# Designing a nanobody against a DUF4412 protein

The target is the DUF4412 domain-containing protein from Azorhizobium.

Target sequence: MSIRTGLLAVTTLAAGLGAAAADPLPYPSADFALKAVLRDGGSLDLAYADGRMRLELLPKSSPTLIVGIADLKSGKVALMVPSMPKMAMQTDLPPSFSFAALTGSGTKTGTDTVAGEACDLWKIDPVPSQTTAGPTTACITADGIALRTHVEIQGKPQLVYEATALTRGPQDPRQFMVPHGVQTVKLPKSAVAAVPGLNLLAAPSAP

Starting nanobody, numbered sequentially like the target: DVQLVESGGGLVQPGGSLRLSCAASESFLRGHSMAWYRQGPGEQRELVAVITADGKTYYADSVKGRFTISRDNAKNMVYLLMSNLRPEDTAVYYCNRFFSGPWGQGTQVTVSS

Co-folded model of the target and the binder:
């Protein structure tokens, strides 16, 4: 009885560690750029280096190009549109930001190929502090590049974006800077929801 | 590190045409909207035109219908075809990524009779 109780304790420990532990999502270990299709059929061009990200969003439902420069370490993004070329609108990144460089934890559920790149399928654990839906699944390369993400709305997966091309390699740091002579102004969170195409930076909310 | 080389500026009569060229590396252009800006004497730099990575274009009101931005990704070139030039188009013209810095030396365009 005592020897089997010791073995059960060890087995329970091993099972508890293997069953209860979620794995951290792979995070990008190198610089890259990707091109993607958005949920509405629009386009995304994205560059990443060292916690900095440049996004060029051209939603199909809107004629407006949106350029974002995000600092993932500070959680800030500067937004610019061609119709207001002398201003950059600064806001917080949405807590559910779901493009290319994902944080959090989850479970591998399979494999896929996206943009000619092998990636692991992940079921992503919810973040308890978020009230807005974040990504629930992603296809993430071994070196941490999320090539496709989905959110779930009413039990159905909804695409956020899917990569069509990936290029690994150094990214020019100048593309992650707001240029001199452009005034940065703070954009209220309520105004972010009113900008066409910016809802793609946040988790979808029910209309 | 070479950013961009703007060229094709010069002296032209009112009503004339010029084509500006912007040469950059493939890696500089890949996945970026490109833009032409200009700075006239005593003026602030202003946006003239934008072309997205996929070829969609935007123009300042002052140049709509007269200027055409284009890109040739195979040659790593961005162009600004300027037609029906006016004295007020006299400026140093700069090519860059849209919403990016820093700036090169640009190319001078002078429109005078």
């Amino acid at each position: 009885m005592s020897i089997r109780t010791g073995l059960l304790a060890v087995t329970t420990l091993a099972a508890g560690l293997g069953a209860a532990a979620a794995d951290p999502l792979p995070y990008p270990s190198a610089d890259f750029a990707l091109k993607a299709v958005l949920r509405d059929g629009g386009s995304l061009d994205l560059a990443y280096a060292d916690g900095r990200m440049r996004l060029e969003l051209l939603p199909k439902s809107s004629p407006t190009l949106i350029v974002g420069i995000a600092d993932l370490k500070s959680g800030k993004v500067a937004l610019m549109v061609p119709s207001m070329p002398k201003m950059a609108m600064q806001t917080d990144l949405p807590p559910s930001f779901s493009f290319a460089a994902l944080t959090g934890s989850g479970t591998k559920t399979g494999t896929d190929t996206v943009a000619g790149e092998a990636c692991d399928l992940w079921k992503i654990d919810p973040v308890p502090s978020q009230t807005t839906a974040g990504p629930t699944t992603a296809c993430i390369t071994a070196d941490g590049i999320a090539l496709r993400t989905h959110v779930e709305i009413q039990g159905k997966p909804q695409l956020v974006y899917e990569a069509t091309a990936l290029t690994r390699g150094p990214q020019d740091p100048r593309q992650f800077m707001v240029p001199h002579g452009v005034q940065t102004v703070k954009l209220p969170k309520s105004a972010v929801a009113a900008v066409p195409g910016l809802n793609l930076l946040a988790a979808p909310s029910a209309p | 590190d070479v950013q961009l080389v703007e060229s094709g500026g010069g002296l032209v009569q009112p009503g004339g045409s010029l084509r500006l060229s912007c040469a950059a590396s493939e890696s500089f252009l890949r996945g970026h909207s490109m833009a032409w800006y200009r700075q006239g004497p005593g003026e602030q730099r202003e946006l003239v035109a934008v072309i997205t990575a996929d070829g969609k274009t935007y123009y300042a009101d002052s140049v709509k219908g007269r200027f055409t931005i284009s890109r040739d990704n195979a040659k790593n070139m961005v162009y600004l075809l300027m037609s029906n030039l006016r004295p007020e188009d006299t400026a140093v013209y700069y090519c860059n990524r849209f919403f990016s810095g820093p700036w090169g030396q640009g190319t001078q365009v002078t429109v005078s009779s």

All structures and outcomes here are model predictions, and experiments might show otherwise.

## Trial 1

What do Gly31Arg and His32Tyr in CDR1 do together with Phe98Arg in CDR3?

Result: They rank far lower than the starting design, which remains the parent, with no reliable pose. The parent's His32 touches target Arg54 and Gln175, while Phe98 rests on target Leu65, Val67, Met80, Val81 and Pro82. Arginine plausibly suits that nonpolar patch poorly.

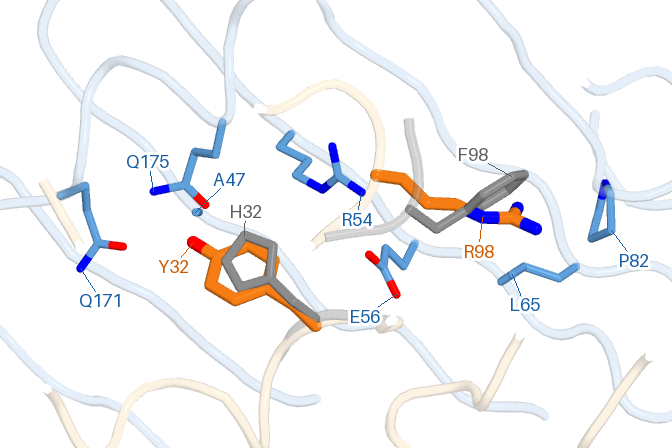
Phe98Arg and His32Tyr laid onto the parent's pose near Arg54, Leu65 and Gln175, with old side chains gray, new ones orange and target residues blue. Dashes in these pictures mark polar contacts in a single prediction; the description keeps to bonds found in a majority of the models.

## Trial 2

How does His32Asn fare with Tyr58Phe in CDR2 and Phe99Met in CDR3?

Result: The variant ranks higher and becomes the parent. Asn32 hydrogen-bonds to target Arg54, replacing histidine's bond to Gln175. Phe58 gives up tyrosine's bonds to the target backbone but still lies against Leu65 and Pro82. Flexible, nonpolar Met99 retains target Val67, Ile69, Ala78 and Met80, though it touches less than phenylalanine does. No single mutation can be credited.

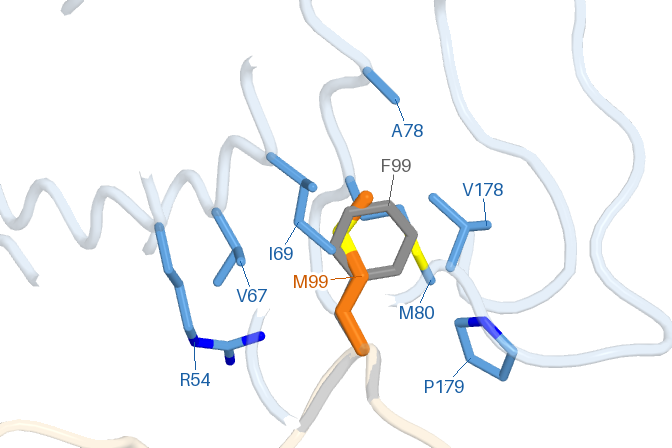
Phe99Met among target Val67, Ile69, Ala78 and Met80.

## Trial 3

What follows from Ser33Thr in CDR1 and Ala53Leu in CDR2?

Result: The pair is predicted to be very damaging. Ser33 binds target Glu56 through both side chain and backbone, whereas Thr33 loses the backbone bond. Leu53, like alanine, only grazes the target. The binder's Asn32 bond to Arg54 and Asp54 salt bridge to Lys35 also vanish, suggesting that added bulk disturbs this polar region.

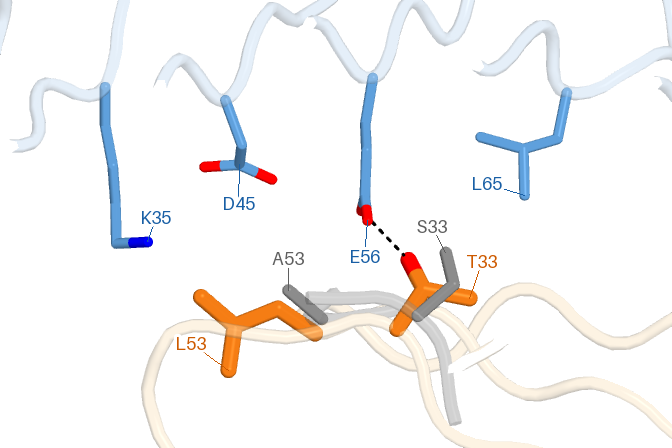
Ser33Thr and Ala53Leu beside target Lys35, Asp45, Glu56 and Leu65.

## Trial 4

What about Ala53Pro and Lys56Asp, both in CDR2?

Result: This design outperforms the parent in silico and replaces it. Pro53 only brushes target Lys35, Asp45 and Glu56, and Asp56 touches target Leu58 as lysine does. Elsewhere, binder Gln3 gains a hydrogen bond to Arg174, while Phe58 and Phe98 lose a little packing. Proline may stiffen the loop, but the contacts offer no clear explanation.

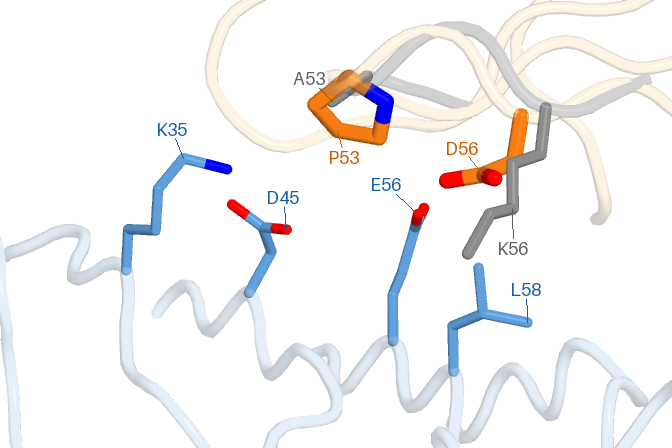
Ala53Pro and Lys56Asp near target Lys35, Asp45, Glu56 and Leu58.

## Trial 5

How does CDR2 respond to Asp56Asn with Phe58Ala?

Result: The variant ranks far lower. It docks differently, with Asn56 leaving target Leu58 and Ala58 meeting target Ser190 and Ala191. Alanine is probably too small to replace the ring against Leu65 and Pro82.

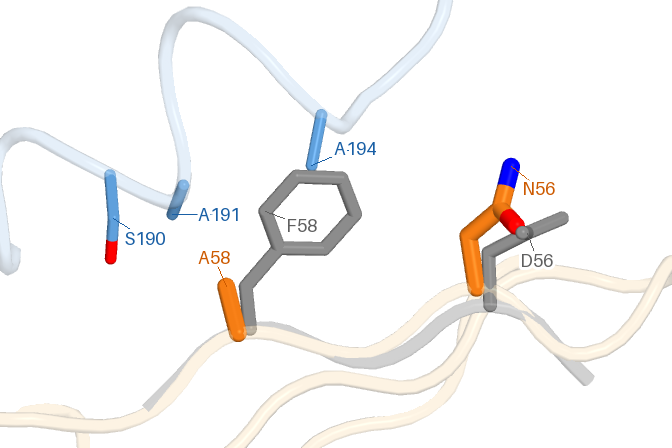
Phe58Ala and Asp56Asn, with the parent overlaid on the variant's pose near target Ser190, Ala191 and Ala194.

## Trial 6

What happens with Gly31Lys in CDR1 and Ser100Tyr in CDR3?

Result: They are predicted to destabilize the complex severely, leaving no trustworthy pose. The parent's Gly31 lies just within reach of target Asp45 and Glu56, and Ser100 hydrogen-bonds to the backbone of target Arg174. Either larger side chain might crowd its site.

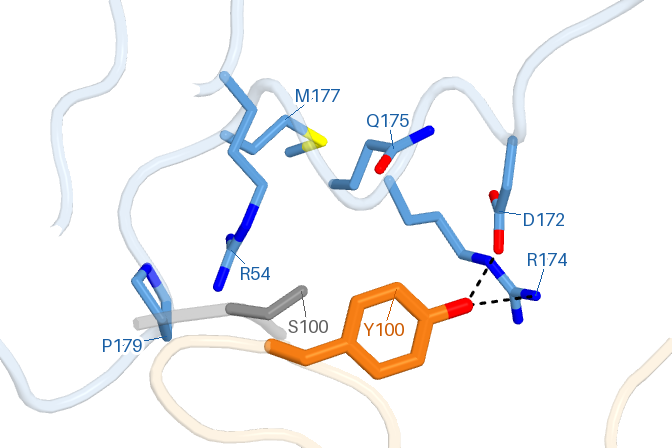
Ser100Tyr near target Arg174, Gln175 and Pro179.

## Trial 7

Where do Ser33Gly and Pro53Arg take the design?

Result: It underperforms badly in silico. The pose changes, and neither new residue keeps a lasting hold on the target. Glycine lacks the hydroxyl that binds target Glu56, while arginine may fit poorly in proline's place.

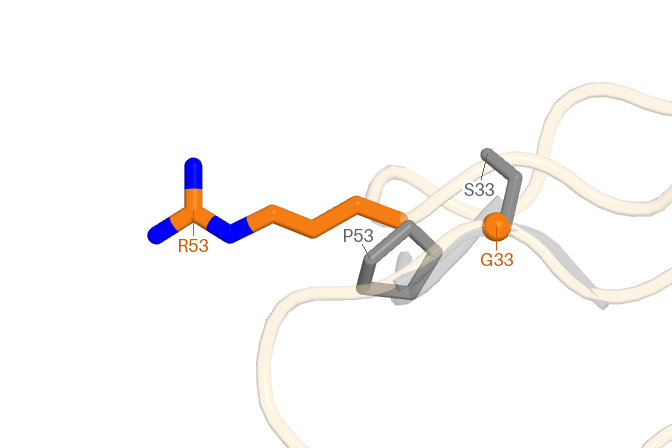
Ser33Gly and Pro53Arg, with the parent overlaid on the variant's pose and no target residue close enough to draw.

## Trial 8

What is the effect of Phe58Asn, Phe98Leu and Ser100Gly?

Result: The combination ranks far below the parent, and its pose is uncertain. It removes both rings that meet target Pro82, along with the serine hydroxyl near target Arg174. Any of these losses could matter.

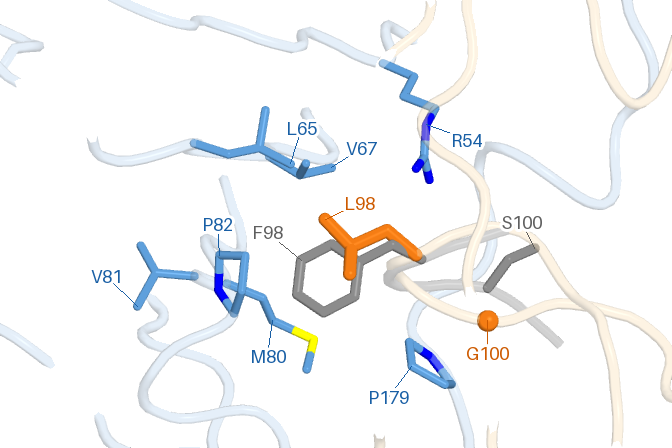
Phe98Leu and Ser100Gly laid onto the parent's pose near target Val67, Met80, Pro82 and Pro179.

## Trial 9

How do Asp56Glu and Phe98Thr compare with the parent?

Result: They are predicted to be highly damaging, and no dependable pose emerges. Glutamate lengthens the acid that touches target Leu58. Small, polar threonine seems the likelier problem, replacing a ring that covers target Val67, Met80, Val81 and Pro82.

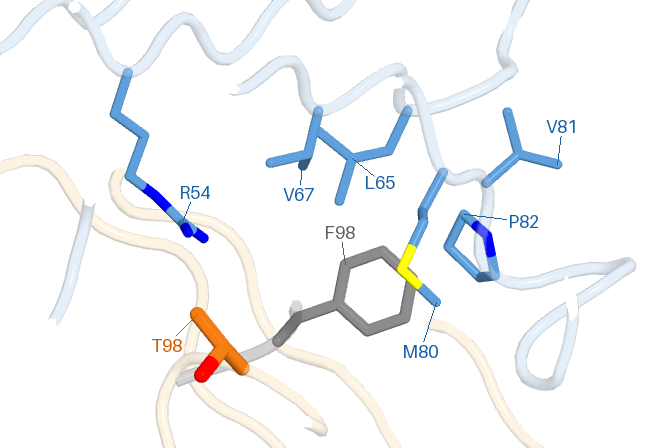
Phe98Thr laid onto the parent's pose by target Val67, Met80, Val81 and Pro82.

## Trial 10

What comes of Thr52Met in CDR2 with Phe98Met and Gly101Gln in CDR3?

Result: The design ranks much lower and cannot be placed reliably. The parent's Thr52 touches target Leu65, and Gly101 skims target Arg174 and Pro179. Both positions grow, while Met98 stays nonpolar but lacks a flat ring, so poor shape matching is plausible.

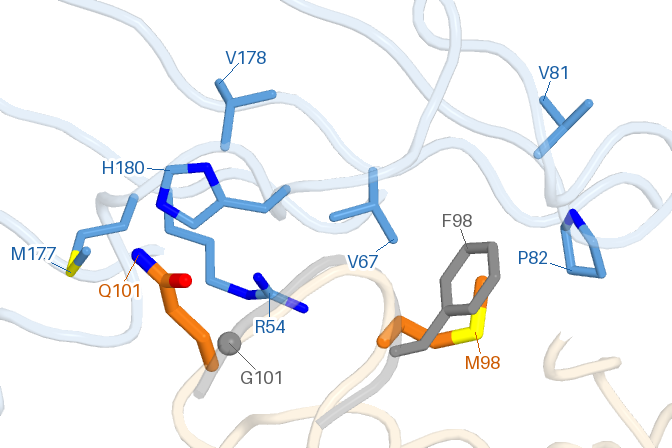
Phe98Met and Gly101Gln laid onto the parent's pose near target Val67, Pro82 and Val178.

## Trial 11

What if Ser33Ala and Ser100Asp accompany Phe58Tyr?

Result: Strong destabilization is predicted. In a different pose, Ala33 loses target Glu56, Tyr58 moves to target Ala191, Ala193 and Ala194, and Asp100 trades the target's Arg174 backbone for that of Lys86. Since Tyr58 occupies the original site in the starting design, the serine replacements are the stronger suspects.

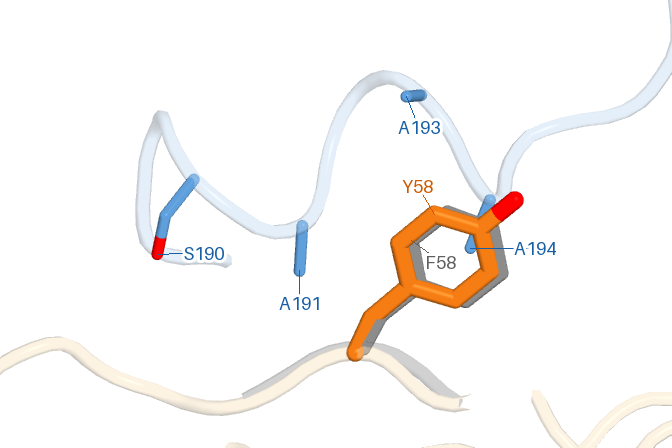
Phe58Tyr, with the parent overlaid on the variant's pose near target Ala191, Ala193 and Ala194.

## Trial 12

How does Ser33Gly behave alongside Phe98His?

Result: The pair greatly underperforms in silico, without a credible pose. Glycine removes the hydroxyl facing target Glu56. Histidine keeps a ring, but a smaller, more polar one that may suit target Val67 and Met80 less well.

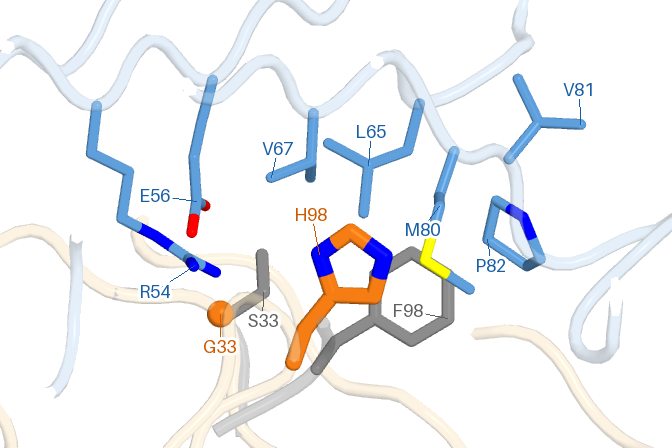
Phe98His and Ser33Gly laid onto the parent's pose near target Glu56, Val67 and Met80.

## Trial 13

What does Val50Phe in CDR2 do with Phe98Leu?

Result: This variant ranks far lower, with its placement unresolved. The parent's Val50 and Phe98 both touch target Pro82. Adding a ring at 50 apparently cannot make up for removing one at 98, and may itself crowd the site.

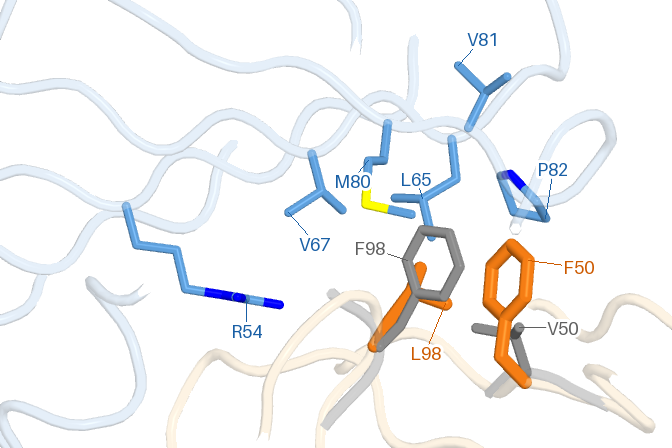
Phe98Leu and Val50Phe laid onto the parent's pose around target Leu65, Val81 and Pro82.

## Trial 14

How do Asn32Phe and Gly101Asn affect the complex?

Result: They are predicted to destabilize it greatly. Phe32 lies against target Arg54 and Gln175 but cannot make the hydrogen bonds that Asn32 forms with both in this parent. Asn101 gains contact with target Pro179 and the His180 backbone, while binder Gln3 loses its bond to Arg174. The lost polar interactions may outweigh the added contacts.

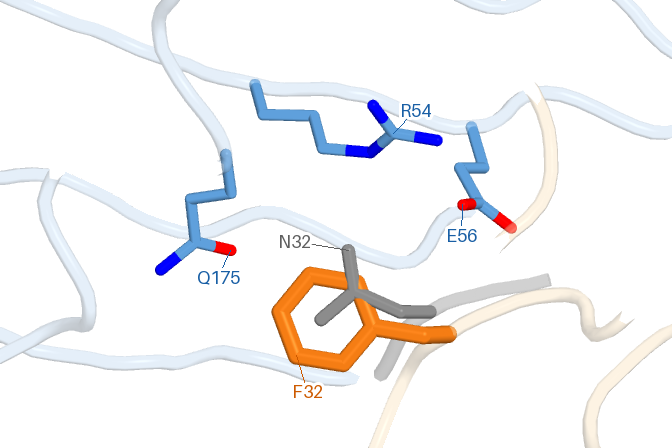
Asn32Phe beside target Arg54, Glu56 and Gln175.

## Trial 15

What do Arg30Val in CDR1 and Phe98Ile bring?

Result: The design ranks far lower, and its pose shifts. Val30 loses arginine's contact with target Thr167, while Ile98 leaves the nonpolar patch and the Arg54 backbone bond for target Ala194 and Val195. Binder Gln3 and Asn32 also lose their hydrogen bonds. Branched isoleucine may be the wrong shape for the patch.

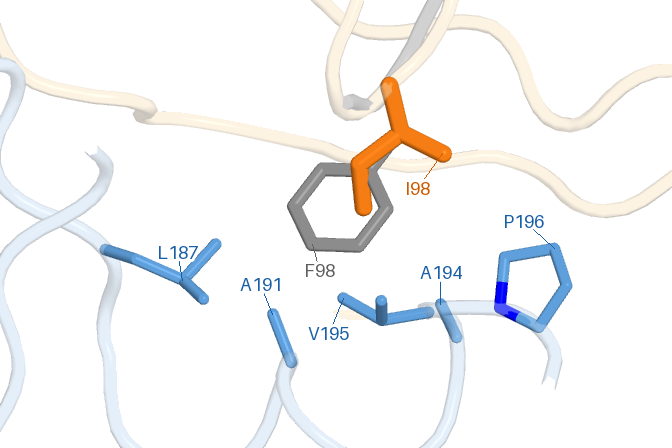
Phe98Ile, with the parent overlaid on the variant's pose near target Ala194, Val195 and Pro196.

## What this target wants from a binder

The best design comes from trial 4 and ranks far higher than the start, with a confidently predicted interface. It carries His32Asn, Ala53Pro, Lys56Asp, Tyr58Phe and Phe99Met.

Final sequence: DVQLVESGGGLVQPGGSLRLSCAASESFLRGNSMAWYRQGPGEQRELVAVITPDGDTFYADSVKGRFTISRDNAKNMVYLLMSNLRPEDTAVYYCNRFMSGPWGQGTQVTVSS

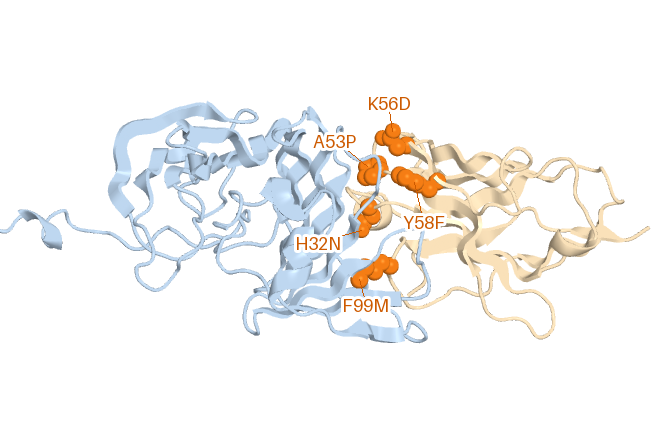
The final complex, with the target pale blue, the binder pale orange and side chains that differ from the start as orange spheres.

The predictions favor a nonpolar core. Binder Phe98 covers target Val67 and Met80 through Pro82, Met99 reaches Ile69 and Ala78, and both bond to Arg54 through their backbones. An aromatic ring at binder position 58 meets target Leu65 and Pro82, with Val50 and Thr52 alongside.

Around this core, they favor compact polar residues on the binder: Asn32 for target Arg54 and Gln175, Ser33 for Glu56, and Ser100 for the Arg174 backbone. Binder Asp54 and Arg97 pair with the opposite charges of target Lys35 and Asp172, though neither is varied here.

The predictions argue against replacing binder Phe98, Ser33 or Ser100, shrinking position 58, enlarging Gly31 or Gly101, and putting bulky residues at 32 or 53. Because every trial combines mutations, each of these preferences is an inference.